The target is a DUF7740 domain-containing protein from Caudoviricetes, the tailed phages. Its sequence, possibly a single domain of the protein, is: MDEKEQLVLEYYDCIMTCELSVAMARKFGEYENKALRSCCKMLGKRIKNDSIRRIIKGVQKANYPVGALAKIRREFDEACG

The site is a mostly helical surface that mixes hydrophobic and charged side chains. The binder is an antibody Fv, which starts as: VH: EVQLVQSGAEVKKPGESLKISCKGSGYRFTFGYIGWVRQMPGKGLEWMGIIFPLLDLIRYSPSFQGQVTISADKSITTAYLQWSSLKASDTAMYYCARSKEYKTDGFAYWGQGTLVTVSS VL: DIVMTQTPLSSPVTLGQPASISCRSSQSLLDDYGDNDLSWLQQRPGQPPRLLIYKASNRASGVPDRFSGSGAGTDFTLKISRVEAEDVGVYYCMQYVVARLTFGGGTKVEIK

Here is the predicted structure of the unmutated complex.
């Protein structure tokens, strides 16, 4: 797997992890934006790529993190589409 | 390949403690939820509780709330089911199960089961 | 908690004939994404359970197309179009719309 494919997979992994956290918070009856901020915080500690980390921090700090995540997912899908 | 390997069969006496384990491999441990399911001899499936290890979210069935403890150790990709004081009525087969990575869709993968026998 | 009720409790079937299993829930299983969070599991004698159907109608990988799921909301059906000897076992519905998961009581399919 080349470096570009690895980077795309790492970014997709971060998006999917965030989406999973929102879905699970919903099932557990927890606040979705709070759960997403917690997820972003944990991911930020593990992500080494500066661009991906910056994007995830942006979701964490957004006024509406779930909306920011949805926007990022749409942009990712369009870029890979 | 995804595998869930449970700890071996246990023979115990009432009042003893027990911790059984479910070690996952072939997937990223935190990217799904893990449940524990009891099956008493000749009976149906009963969910006991689930854990989402990424956020340490846990929910118990009302029948098992306060009766068992569910936990996970992310560093060794292992979920646990624990009793502080076993009863004869805890004699059963215990399964762990989990969702696919990134999915919230039911239990796609199942462990082989751990038979727990509690008798005096 | 969401109560899951299965019928029948036992389904003796002649080889090659259809079987139909019903599952009713006490509350809607429709999630916020428009999916019905209902699974069907198969447990053959002496084996752990196996996922057959998820999201009410999607077959899991490796599941033969003679198994089909249908339904929405609170009423769901698992059908086996032509029962084979290997289909003997107990079938369970399970909801996962909320974290407090619940199973139906099970339906034993057997060859008469």
């Amino acid at each position: 797997m080349d470096e570009k494919e690895q980077l795309v997979l790492e970014y997709y992994d971060c998006i999917m992890t965030c989406e999973l956290s929102v879905a699970m918070a919903r099932k557990f009856g927890e606040y979705e934006n709070k759960a997403l901020r917690s997820c972003c915080k944990m991911l930020g500690k593990r992500i080494k790529n500066d661009s991906i980390r910056r994007i995830i921090k942006g979701v964490q700090k957004a006024n509406y993190p779930v909306g920011a995540l949805a926007k990022i997912r749409r942009e990712f899908d369009e870029a890979c589409g | 390949e995804v595998q869930l390997v449970q700890s071996g069969a246990e023979v115990k006496k009432p009042g003893e403690s027990l911790k059984i384990s479910c070690k996952g491999s072939g997937y990223r441990f935190t990217f799904g939820y893990i449940g524990w399911v009891r099956q008493m001899p000749g009976k149906g499936l009963e969910w006991m509780g689930i854990i989402f290890p990424l956020l340490d979210l846990i929910r118990y069935s009302p029948s098992f709330q306060g009766q068992v403890t569910i936990s996970a150790d992310k560093s060794i990709t292992t979920a646990y089911l624990q009793w502080s004081s076993l009863k004869a009525s805890d004699t059963a087969m215990y399964y762990c199960a989990r969702s696919k990575e990134y999915k919230t869709d039911g239990f796609a993968y199942w462990g082989q089961g751990t038979l727990v026998t509690v008798s005096s | 908690d969401i109560v899951m009720t299965q019928t029948p409790l036992s389904s003796p079937v002649t080889l090659g004939q259809p079987a139909s299993i019903s599952c009713r829930s006490s509350q809607s299983l429709l999630d916020d994404y428009g999916d019905n969070d209902l699974s069907w599991l198969q447990q053959r004698p002496g084996q752990p359970p196996r996922l057959l159907i998820y999201k009410a109608s999607n077959r899991a990988s490796g599941v033969p197309d003679r198994f089909s799921g249908s339904g929405a909301g609170t009423d769901f059906t698992l059908k086996i179009s032509r029962v084979e000897a290997e289909d003997v076992g107990v079938y369970y519905c399970m909801q996962y719309v909320v974290a407090r998961l619940t199973f139906g009581g099970g339906t034993k399919v057997e060859i008469k």

Numbering runs sequentially along each chain, and binder residues are marked heavy or light. At the start, the heavy chain's CDR-H2 loop covers target L20, M24 and F28, while the light chain meets target R26 and K27. Each variant is compared with the reference, the best design so far. All structures and outcomes are computed, and none is measured in a lab.

What does heavy R59→I do in CDR-H2?

Prediction: The modelled interface deteriorates sharply. Arginine lies against target F28, hydrogen-bonds to its backbone and forms a salt bridge with target E30. Isoleucine can supply neither polar interaction, and the variant cannot be placed reliably on the target.

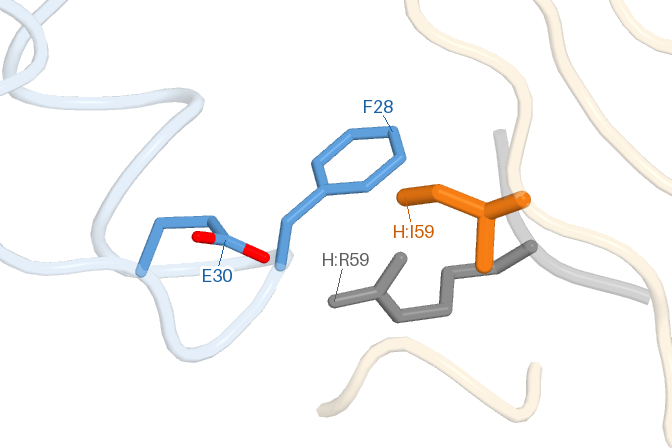
Heavy R59→I laid onto the earlier pose near target F28 and E30, with the old side chain gray, the new one orange and target residues blue. Each close-up shows one of several predicted models, with close polar atoms joined by dashes; a bond that most other predictions lack is treated as absent in the text.

How does heavy D105→S fare in CDR-H3?

Prediction: It is tolerated, and the reference stays. Neither side chain touches the target consistently. Elsewhere, heavy F31 gains contact with target L20, and heavy Y102 loses its hydrogen bond to target D13.

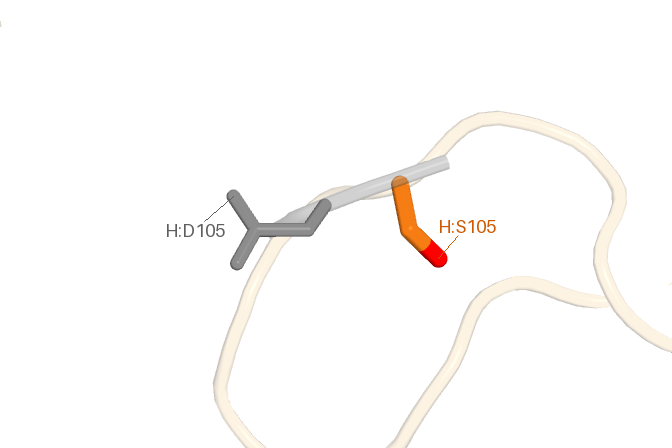
Heavy D105→S, with no target residue close enough to draw.

What about heavy F52→N in CDR-H2?

Prediction: It underperforms badly in silico. The phenylalanine ring rests on target L20, S21, M24 and F28. Small, polar asparagine probably cannot cover this largely greasy patch, and no dependable binding mode emerges.

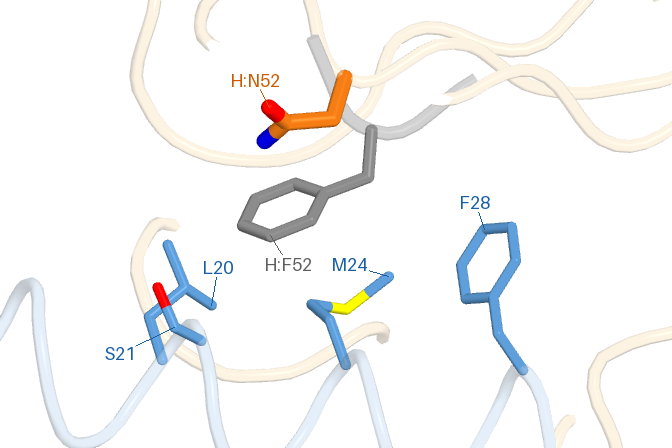
Heavy F52→N laid onto the earlier pose, with target L20, S21, M24 and F28.

What happens with heavy I50→W, in the same loop?

Prediction: The modelled interaction gets weaker. Isoleucine touches target F28, and tryptophan reaches target K27 as well. Despite that extra contact, the bulky ring may fit the space less well.

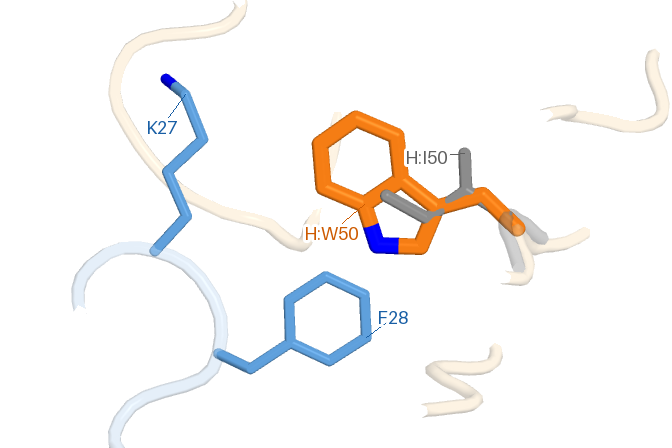
Heavy I50→W beside target K27 and F28.

How does heavy F52→I compare?

Prediction: It is inferior by the score. Isoleucine keeps target M24 and F28 but gives up L20 and S21. Heavy F31, Y33 and L54 pick up contacts, while heavy L57 and R59 lose their packing against target F28. Hydrophobicity alone seems unable to replace the ring.

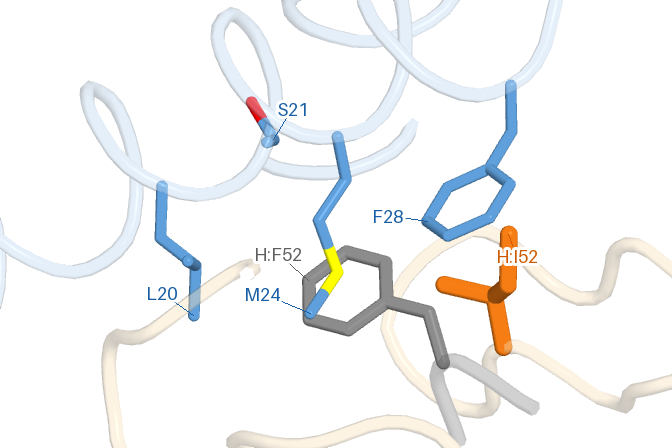
Heavy F52→I with target L20, S21, M24 and F28.

What follows from heavy L54→Y in CDR-H2?

Prediction: The modelled interaction holds level, so the substitution is not kept. Leucine touches target M42, and tyrosine adds target T17 and C39. The wider footprint brings no evident benefit.

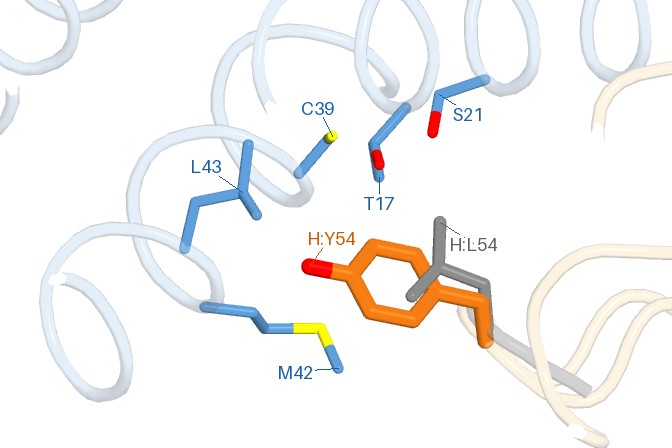
Heavy L54→Y among target T17, S21, C39, M42 and L43.

And heavy F52→L?

Prediction: The modelled interface deteriorates. Of the ring's partners, leucine retains only target M24, and light D32 also loses its salt bridge to target R26. Together, the substitutions here suggest that the patch needs a broad, flat side chain.

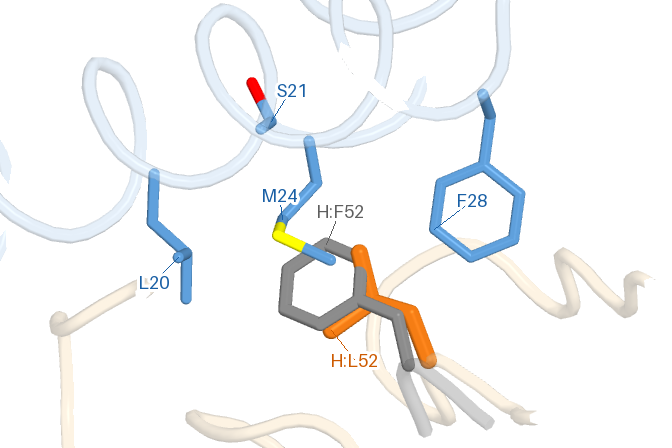
Heavy F52→L facing target L20, S21, M24 and F28.

What does light Y96→E do in CDR-L3?

Prediction: It outperforms the reference in silico and takes its place. Both residues hydrogen-bond to target K27 through their backbone, and light Y33 gains contact with target A23. A negative charge may suit the nearby lysine, but no new salt bridge appears, so the contacts leave the gain largely unexplained.

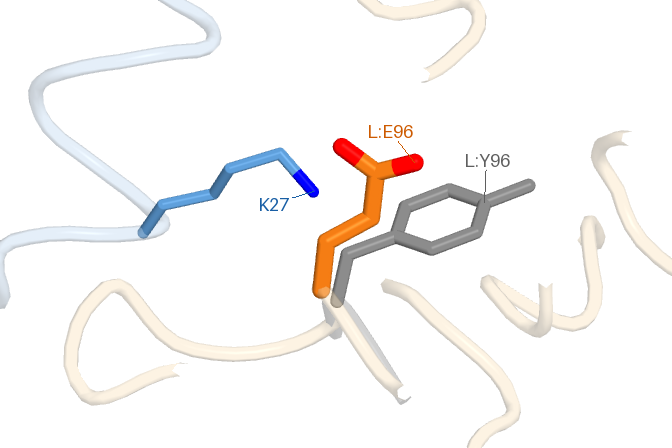
Light Y96→E beside target K27.

With light E96 in place, how does light A99→L fare in the same loop?

Prediction: It is severely damaging. Alanine touches target F28 and makes a backbone-to-backbone hydrogen bond with target K27. Leucine touches both residues but loses that bond, and the salt bridge from light D37 to target K27 goes too. The larger side chain probably pushes the backbones apart.

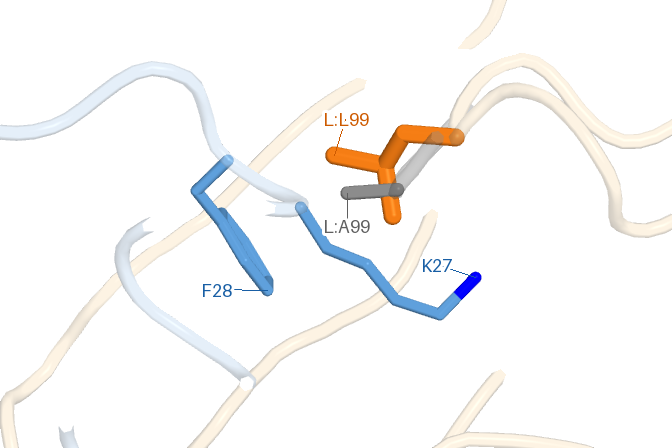
Light A99→L with target K27 and F28.

What about heavy R59→Y?

Prediction: The variant is far inferior by the score, and its position on the target is uncertain. Tyrosine is large and can hydrogen-bond, but it apparently cannot replace the flexible, positive arginine beside target F28 and E30.

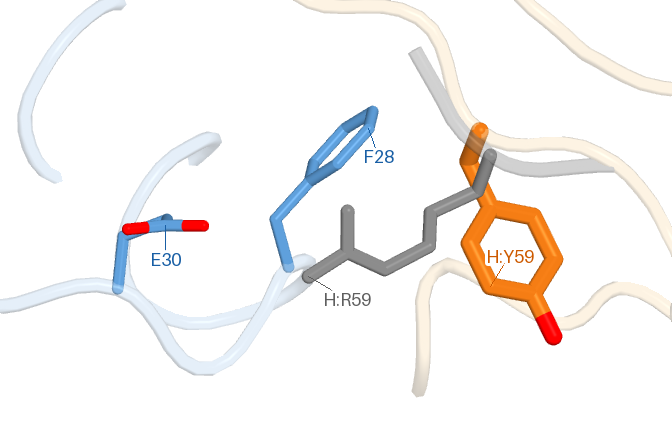
Heavy R59→Y near target F28 and E30.

And heavy R59→K?

Prediction: It is tolerated, though the reference keeps arginine. Lysine still lies against target F28, without the hydrogen bond or the salt bridge to target E30. Those particular bonds therefore look dispensable. A long, positively charged side chain may be what isoleucine and tyrosine fail to provide.

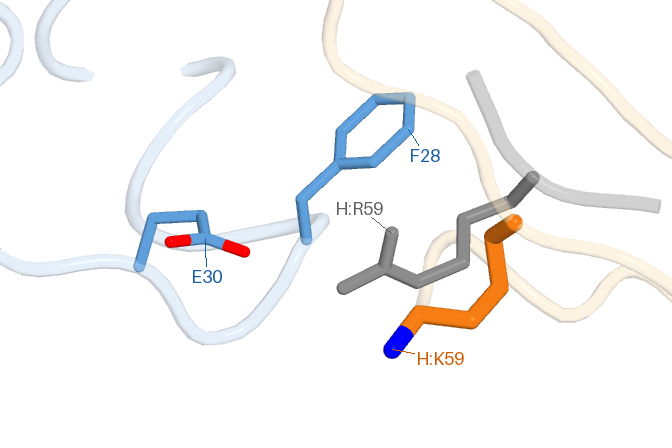
Heavy R59→K near target F28 and E30.

What happens with heavy F29→E in CDR-H1?

Prediction: The modelled interface improves greatly, and this variant becomes the reference. Phenylalanine has no lasting target contact, whereas glutamate forms a salt bridge with target R46. It also sits near the like-charged target D13, a cost that the new pairing may outweigh.

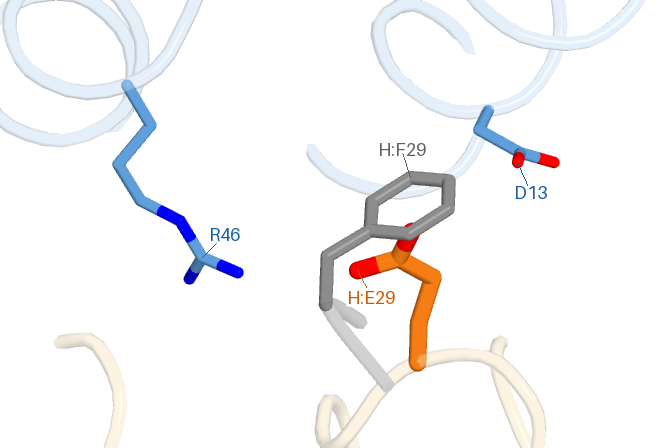
Heavy F29→E with target D13 and R46.

How does heavy T104→S fare in CDR-H3?

Prediction: It underperforms in silico. Threonine sits against target K27, while serine only grazes target L20, A23 and K27. The missing methyl group probably loosens the fit.

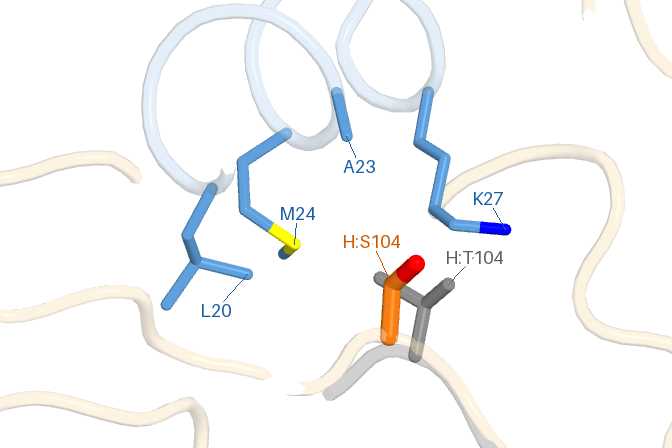
Heavy T104→S among target L20, A23, M24 and K27.

What does heavy I50→V do?

Prediction: The modelled interaction gets weaker. Valine still touches target F28. Elsewhere, heavy F31 loses target T17, while heavy Y33 and T104 gain contacts, so there is no clear explanation. Since larger and smaller replacements both fall short, isoleucine may simply fit best.

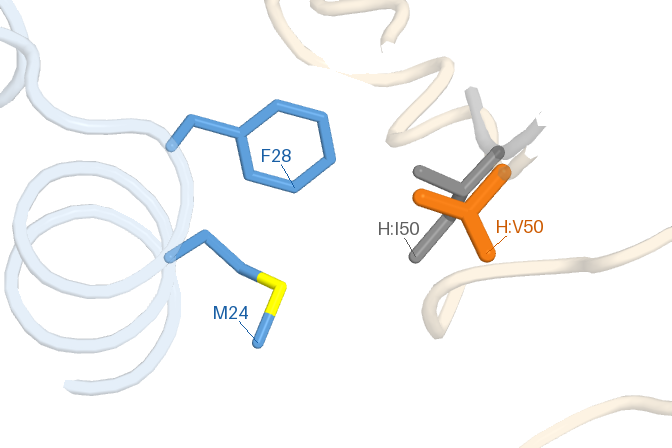
Heavy I50→V beside target M24 and F28.

How does light A99→L behave now that the reference includes heavy E29?

Prediction: The modelled interface again deteriorates sharply. Leucine touches target K27 and F28 but forfeits alanine's backbone hydrogen bond. Heavy I50, heavy T104 and light D32 also lose packing contacts, suggesting that extra bulk here unsettles both chains.

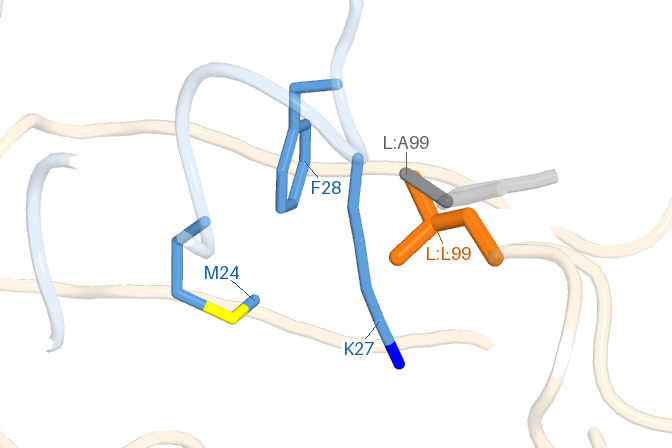
Light A99→L with target M24, K27 and F28.

What follows from heavy R28→M in CDR-H1?

Prediction: The modelled interaction is about unchanged, and the reference stays. Arginine's salt bridge to target D13 disappears, and methionine finds no stable partner. That bridge seems to contribute little.

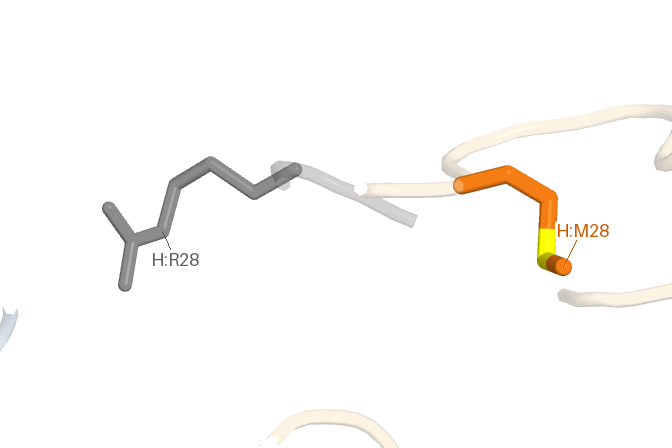
Heavy R28→M, with the old binder laid onto the new pose and no target residue close enough to draw.

What about heavy E29→Y?

Prediction: It is tolerated but not carried forward. Tyrosine only brushes target R46, giving up the salt bridge but also removing the like charge near target D13. These effects may cancel. The earlier gain therefore need not depend on a salt bridge, and may reflect a polar tip that phenylalanine lacks.

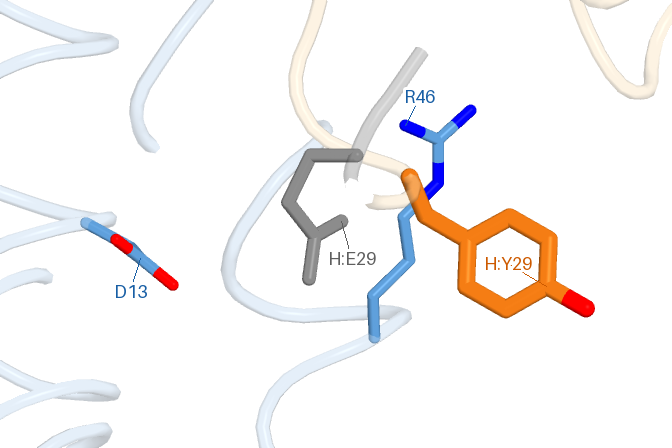
Heavy E29→Y with target D13 and R46.

The best design overall carries light Y96→E and heavy F29→E. It far outperforms the start in silico, and its interface is predicted with confidence: VH: EVQLVQSGAEVKKPGESLKISCKGSGYRETFGYIGWVRQMPGKGLEWMGIIFPLLDLIRYSPSFQGQVTISADKSITTAYLQWSSLKASDTAMYYCARSKEYKTDGFAYWGQGTLVTVSS VL: DIVMTQTPLSSPVTLGQPASISCRSSQSLLDDYGDNDLSWLQQRPGQPPRLLIYKASNRASGVPDRFSGSGAGTDFTLKISRVEAEDVGVYYCMQEVVARLTFGGGTKVEIK

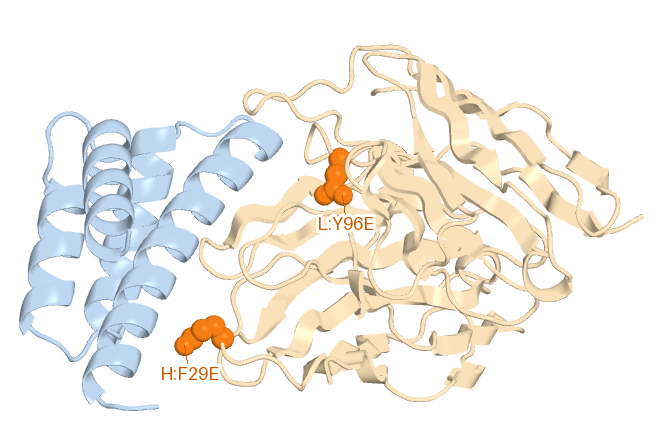
The whole final complex, with the target pale blue, the binder pale orange and the substituted side chains, heavy E29 and light E96, as orange spheres.

The predictions favor a binder that covers the hydrophobic patch around target M24 and F28 with an aromatic ring at heavy 52, isoleucine at heavy 50 and a long, positive side chain at heavy 59. Around target K27, they favor threonine at heavy 104, glutamate at light 96 and a small residue at light 99 that preserves the backbone hydrogen bond. Near target R46, glutamate or tyrosine at heavy 29 is preferred to phenylalanine. Heavy 28, 54 and 105 look more permissive, each accepting the substitution tried.

The changes predicted to be damaging, and so best avoided, are removing the ring at heavy 52, resizing heavy 50, putting a neutral residue at heavy 59, trimming heavy 104 and adding bulk at light 99.